Tuning a nanobody against a bacterial ankyrin repeat protein

The target is an ankyrin repeat domain-containing protein from Gammaproteobacteria, possibly a single domain of it.

Target sequence: MKKDKVKVTEEVLSDEKIKRFLDYRPYDQSSVDHHILLTAYRGLNESDFEKFIGFFQAENLDISAANKNGKTLLELAQQHNASEAYVNILQQAGS

The binder is a 112-residue nanobody, numbered sequentially rather than by an antibody scheme.

Starting design: EVQLVESGGGLVQAGGSLRLSCVASGITLEGTVSAWYRQPPGNERDWVATIADDILSYADSVKGRFTVSRDNAKNTLYLQMNSLEPEDTATYYCWDNEEDIWGQGTLVTVSS

Predicted starting complex, target first:
Amino acid sequence: MKKDKVKVTEEVLSDEKIKRFLDYRPYDQSSVDHHILLTAYRGLNESDFEKFIGFFQAENLDISAANKNGKTLLELAQQHNASEAYVNILQQAGS
Amino acid sequence: EVQLVESGGGLVQAGGSLRLSCVASGITLEGTVSAWYRQPPGNERDWVATIADDILSYADSVKGRFTVSRDNAKNTLYLQMNSLEPEDTATYYCWDNEEDIWGQGTLVTVSS
């Protein structure tokens, strides 16, 4: 096993770096909460996403926010078997 | 018009290296969240790596072998792939959160 990765040695994101995903907002005003959710879903691994959802909800953001086609993130993630862990996280948070 | 165009894929022997590029037009990558995904033959897209400012994150299967980077002056996302294995065979896609857009993909085939 290679002991060193290129430049970045940190393998687990700090809470502060996970919270920065709350700040990646769209230029337009539609579906702000959905955009934030989608960015984290596609950009974070499963464990970091779980922490993110905790921060997301603490900010009173809407986990059921839909995109412009009326689809929630849960609905989009359920289309993919590879997203099972993310789906479980979203289902637990939405209940 | 917003577009991501991947390039750099090809056939390579196990243990080899490739560098993929993803050139963006119509959006500026600086300040956004970008990611690489891959779709192995007959499978769904799997996350590979993310770059968001100084945040770099990698799937366990590629840690230590792949490096994501971004050249803001060229508005280009890169994936340096070293120590390639047959399991890395896939179509590689770049994604950016600004418009929730994907490129068309570039095929990487790793022969044993």

The site spans target helices carrying R20, F21, H35, T39, R42 and G43, and loops carrying L13, Y24, Y27, D28 and N81. All structures and effects on binding here are computed estimates, and none has been tested experimentally. Each round mutates the baseline, the best binder so far.

1. Problem: Binder E98 in CDR3 rests against target Y27, while E99 has no steady partner. What do E98D and E99Y do? Solution: The pair is predicted to be harmful and is dropped. Y99 takes over the packing against target Y27, leaving D98 a backbone hydrogen bond to it. Contacts shift elsewhere too, with binder D100 leaving target L38, so the cause is unclear.

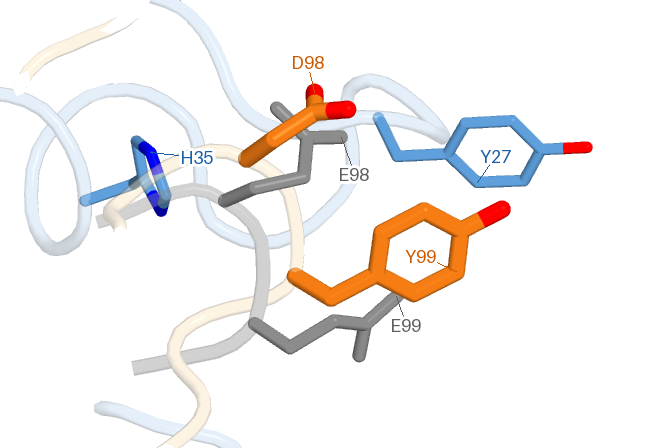
E98D and E99Y near target Y27 and H35, with old side chains gray, new ones orange and target residues blue. Dashes in these pictures mark polar contacts in a single prediction; the text counts only contacts that most of the models share.

2. Problem: Binder N97 lies against target T39 and hydrogen-bonds to it and to H35, while E98 contacts target Y27. How do N97S and E98D fare? Solution: They are predicted to be helpful and enter the baseline. S97 loses the hydrogen bonds but stays against target T39, D98 keeps Y27, and binder W95 now reaches T39 too. Shorter side chains may let the loop settle more snugly, though neither can be credited alone.

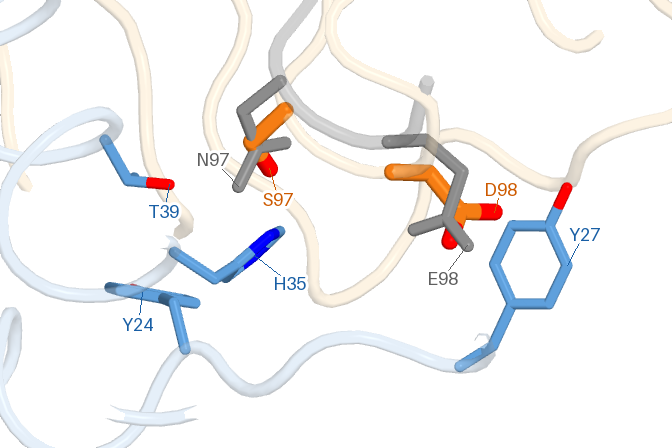
N97S and E98D beside target Y24, Y27, H35 and T39.

3. Problem: Binder D54 in CDR2 forms a salt bridge with target R20, and S97 sits against target T39. What follows from D54S and S97R? Solution: This combination is predicted to be very harmful, and the baseline stands. No reliable binding pose emerges. Serine gives up the charge pairing and arginine may crowd the helix around target T39, so either could be responsible.

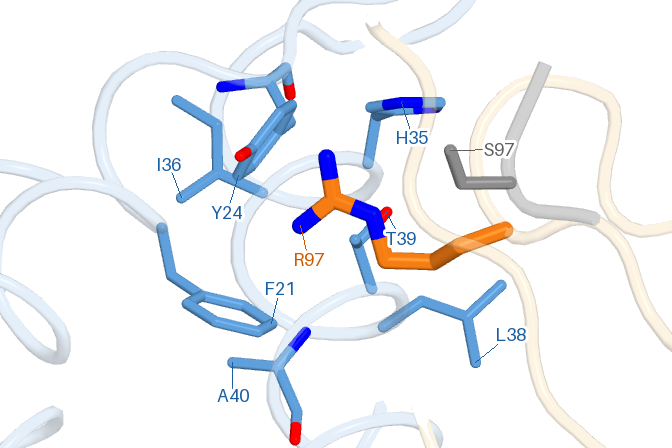
S97R overlaid on the baseline pose, among target F21, Y24, H35 and T39.

4. Problem: Binder D53 hydrogen-bonds to target Y24, and S57 only grazes target N45 and D48. What about D53L with S57N? Solution: Predicted to be very harmful, the pair is discarded. The complex cannot be modeled convincingly. Leucine's side chain cannot hydrogen-bond and may fit this polar spot poorly, but the asparagine could also contribute.

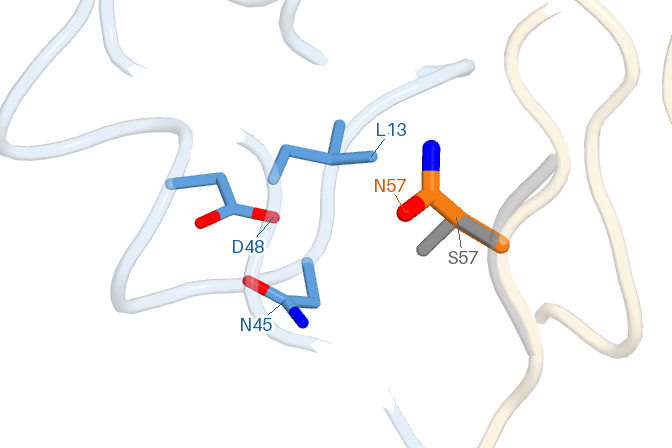
S57N overlaid on the baseline pose, near target L13, N45 and D48.

5. Problem: Binder L56 brushes target L13, and S97 contacts target T39. What happens with L56R and S97E? Solution: The change is predicted to be very harmful and is not kept, with the binder's placement left uncertain. As in round 3, a long charged residue at position 97 accompanies the loss. The charge is opposite this time, which hints at limited room, although both rounds include another mutation.

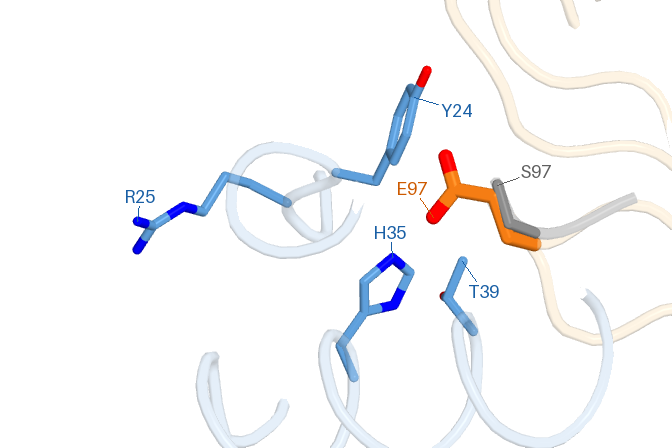
S97E overlaid on the baseline pose, near target Y24, R25, H35 and T39.

6. Problem: Binder A52 nestles against target Y24, and D98 against target Y27. How does the design respond to A52Y and D98E? Solution: The mutations are predicted to be very harmful and are rejected. No dependable pose remains. Because the starting design accommodates E98, suspicion falls on the tyrosine, whose ring may not fit where a methyl group meets the target.

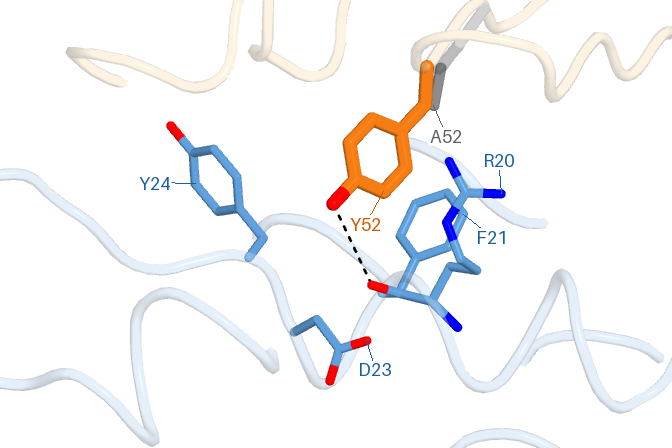
A52Y near target R20, F21, D23 and Y24.

7. Problem: Binder T32 in CDR1 skims target Y24, while T50 lies against target G43 and hydrogen-bonds to its backbone. What is the effect of T32M and T50H? Solution: Together they are predicted to be very harmful, so the baseline holds. The model offers no trustworthy arrangement. Glycine allows a close approach to the target's backbone, which a histidine ring may obstruct, though methionine's part is unknown.

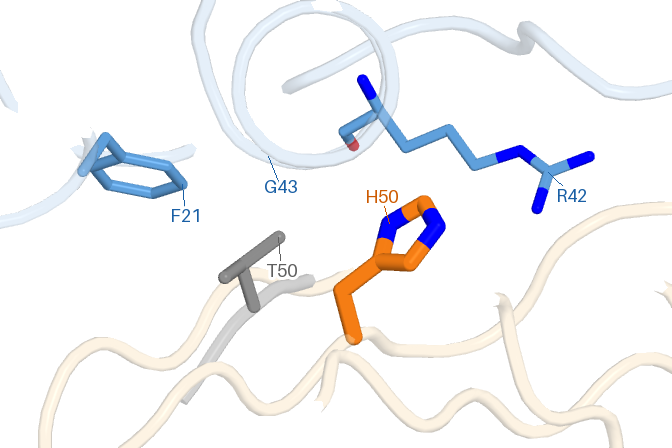
T50H near target F21, R42 and G43.

8. Problem: Binder S57 lightly touches target N45 and D48, and E99 has no lasting contact. Where do S57T and E99Y lead? Solution: They are predicted to be harmless but bring no gain, and neither is adopted here. T57 hydrogen-bonds to the backbone of target G43, and Y99 leans on target Y27. Meanwhile binder T50 trades its bond to target G43 for one to R42, and binder W47 leaves target N45. Gains and losses may simply cancel.

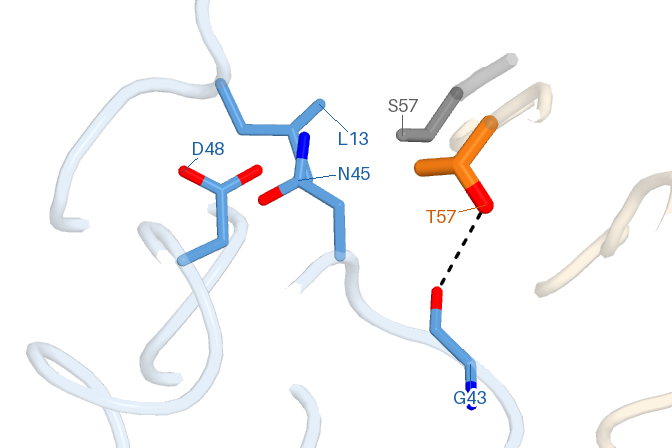
S57T near target L13, G43, N45 and D48.

9. Problem: Binder A35 is just within reach of target R42, and D98 rests on target Y27. What do A35L and D98N bring? Solution: The pair is predicted to be helpful and becomes the baseline. L35 fits against target R42 and G43, while N98 keeps target Y27 and adds a backbone hydrogen bond to it. Binder W95 and S97 also engage target H35. Closer packing could explain the gain, as could removing a negative charge from the loop near target D28.

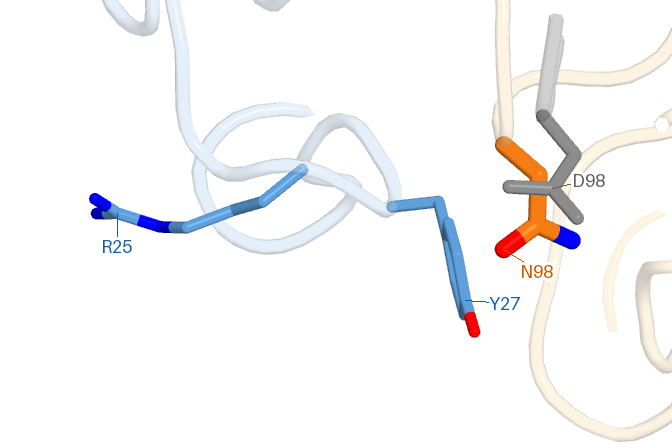
D98N beside target R25 and Y27.

10. Problem: Binder G26 makes no regular target contact, and D53 hydrogen-bonds to target Y24. How do G26V and D53Y turn out? Solution: This variant is predicted to be very harmful and is set aside, lacking a credible pose. As in round 4, a bulkier, less polar residue at position 53 may be a poor fit. Valine could also strain a backbone shape that glycine permits.

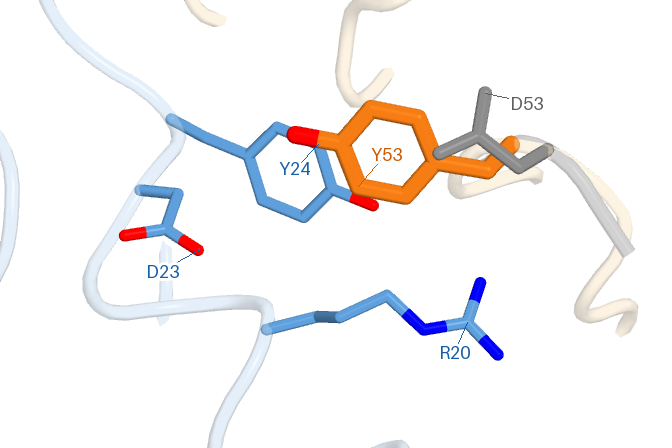
D53Y overlaid on the baseline pose, near target R20, D23 and Y24.

11. Problem: Binder T50 hydrogen-bonds to the backbone of target G43, and D54 pairs with target R20. What comes of T50V and D54S? Solution: The baseline stays, as the pair is predicted to be very harmful. The binder finds no well-defined position. Valine has threonine's shape without its hydroxyl, and serine lacks aspartate's charge, so losing either polar link could be the cause.

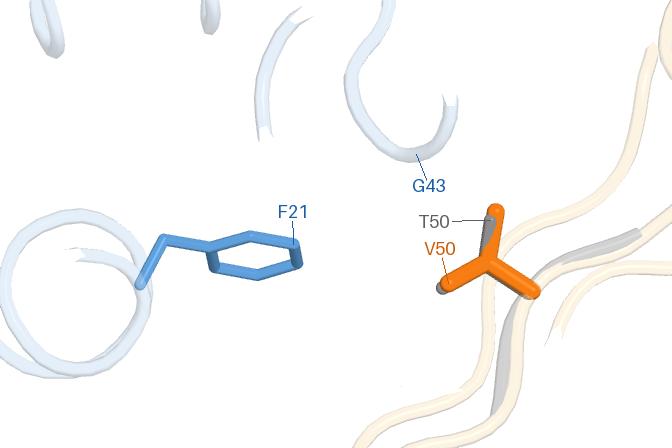
T50V overlaid on the baseline pose, near target F21 and G43.

12. Problem: Binder L35 presses against target R42 and G43, while E99 only brushes target H35. What do L35A and E99Y do together? Solution: They are predicted to be helpful and are carried forward. A35 largely withdraws from the target, and Y99 settles against target D28. Binder W47 and I55 regain target N45 and F21, although the hydrogen bonds added in round 9 disappear. Leucine thus looks dispensable. Tyrosine brings no gain in rounds 1 and 8, where it meets target Y27, so any benefit probably depends on its neighbors.

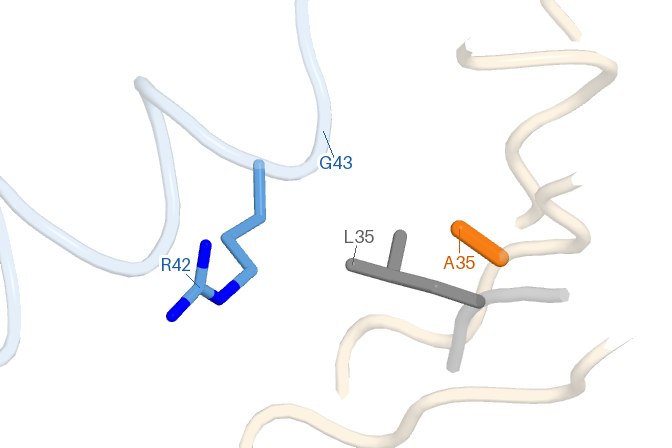
L35A beside target R42 and G43.

13. Problem: Binder G31 grazes target Y24, and S57 now lies against target L13. How do G31L and S57V fare? Solution: The mutations are predicted to be very harmful and are abandoned. Each new residue keeps its predecessor's contact, while binder I55 loses target F21 and binder E44 loses target A82. These modest shifts do not explain so large a drop.

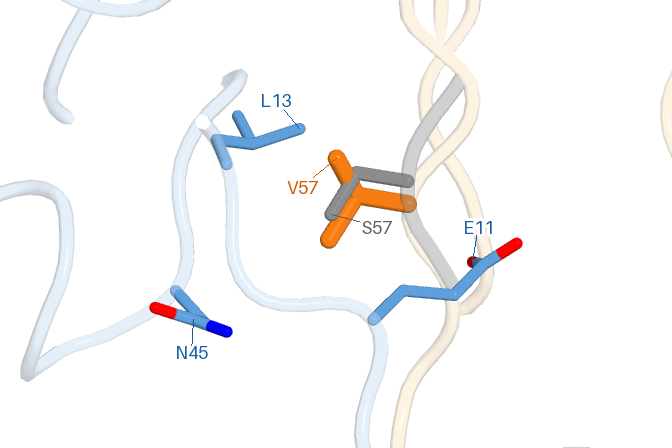
S57V near target E11, L13 and N45.

14. Problem: Binder I55 sits among target L13, K17, R20 and F21, and N98 contacts target Y27. What follows from I55L and N98A? Solution: This pair is predicted to be harmless, and the baseline is unchanged. L55 retains all those neighbors but R20, and A98 still meets target Y27. A similar hydrophobic residue apparently serves at position 55. Binder A52 and D53 lose target Y24, so those contacts seem not to be essential in themselves.

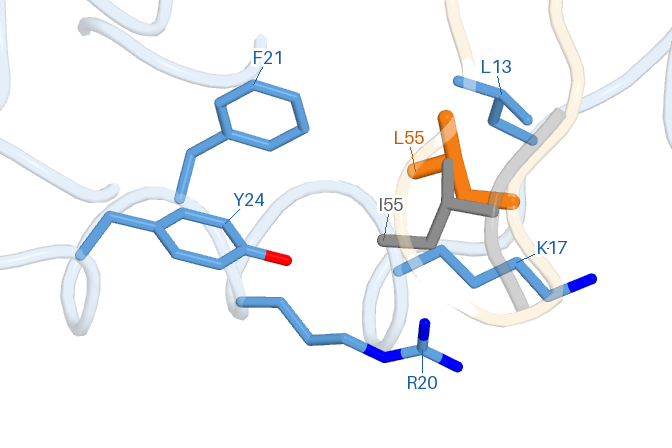
I55L among target L13, K17, R20, F21 and Y24.

15. Problem: Binder I55 occupies that same patch, and L56 skims target E11 and L13. What about I55K with L56Y? Solution: Predicted to be very harmful, these are left behind. No convincing complex forms in the model. Lysine would bring positive charge into a hydrophobic contact flanked by target K17 and R20, a plausible cause, though tyrosine's effect cannot be separated.

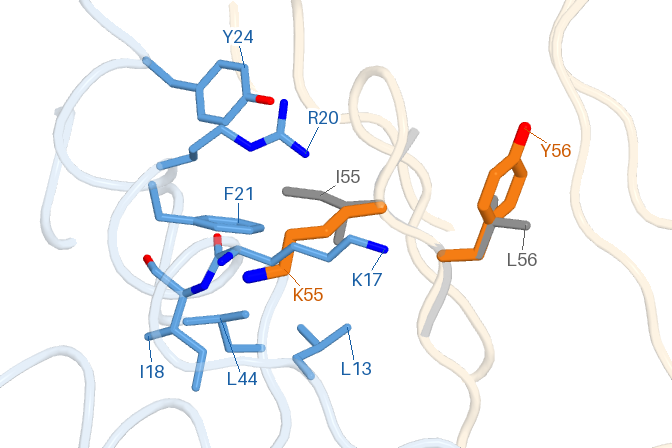
I55K and L56Y overlaid on the baseline pose, near target L13, K17, R20 and F21.

16. Problem: Binder G31 lightly touches target Y24, and Y99 rests on target D28. What happens with G31R and Y99H? Solution: The change is predicted to be harmless, with no advantage that would displace the baseline. R31 remains peripheral, and H99 lies against target Y27 instead of D28. Position 31 apparently has room for a large side chain, and another ring can serve at 99.

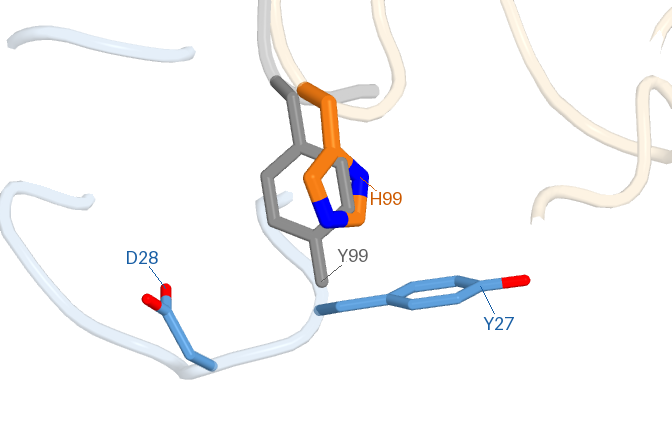
Y99H beside target Y27 and D28.

17. Problem: Binder D54 forms its salt bridge with target R20, and S97 contacts target T39. Where do D54G and S97N lead? Solution: They are predicted to be harmful and are not retained. N97 restores hydrogen bonds to target H35 and T39. G54 replaces the salt bridge with a backbone hydrogen bond to target K17, while binder A52 and D53 lose target Y24. The missing charge pair may outweigh the new bonds, but asparagine could share the blame.

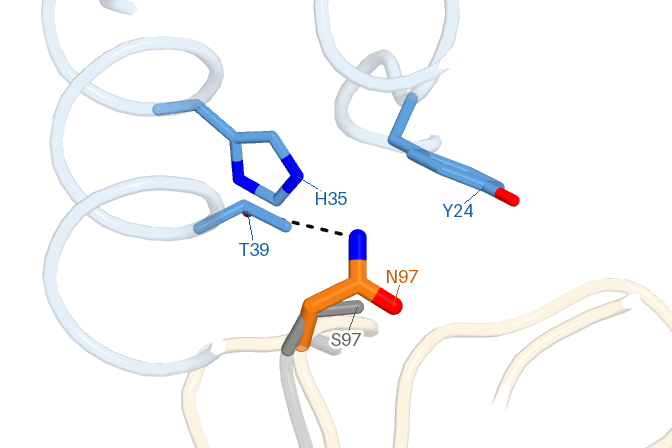
S97N near target Y24, H35 and T39.

The best design overall comes from round 12. It differs from the start by N97S, E98N and E99Y, all in CDR3, and is predicted to be a large improvement, with a confidently modeled interface.

Final design: EVQLVESGGGLVQAGGSLRLSCVASGITLEGTVSAWYRQPPGNERDWVATIADDILSYADSVKGRFTVSRDNAKNTLYLQMNSLEPEDTATYYCWDSNYDIWGQGTLVTVSS

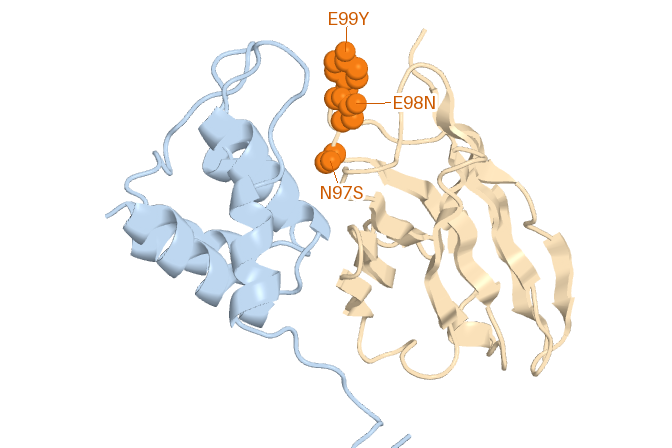
The final complex, with the target pale blue, the binder pale orange and side chains that differ from the start as orange spheres.

What does this target want? In the model, binder Y37, W95, D100 and W102 surround target R42, V33 covers target F21, Y24 and T39, and E44 holds the loop at target H80 to A82. These positions are never mutated, so their alternatives are unknown.

In CDR2, the predictions favor keeping threonine at 50 against target G43, a small residue at 52, aspartate at 53 and 54 near target Y24 and R20, and isoleucine or leucine at 55 against target L13 and F21. In CDR3, they favor serine at 97 against target T39, a compact neutral residue at 98 against target Y27, and tyrosine or histidine at 99.

They disfavor bulky replacements at 50, 52 and 53, losing the hydroxyl at 50 or the acid at 54, positive charge at 55, and long charged side chains at 97. Since every round pairs two mutations, each of these preferences remains an inference.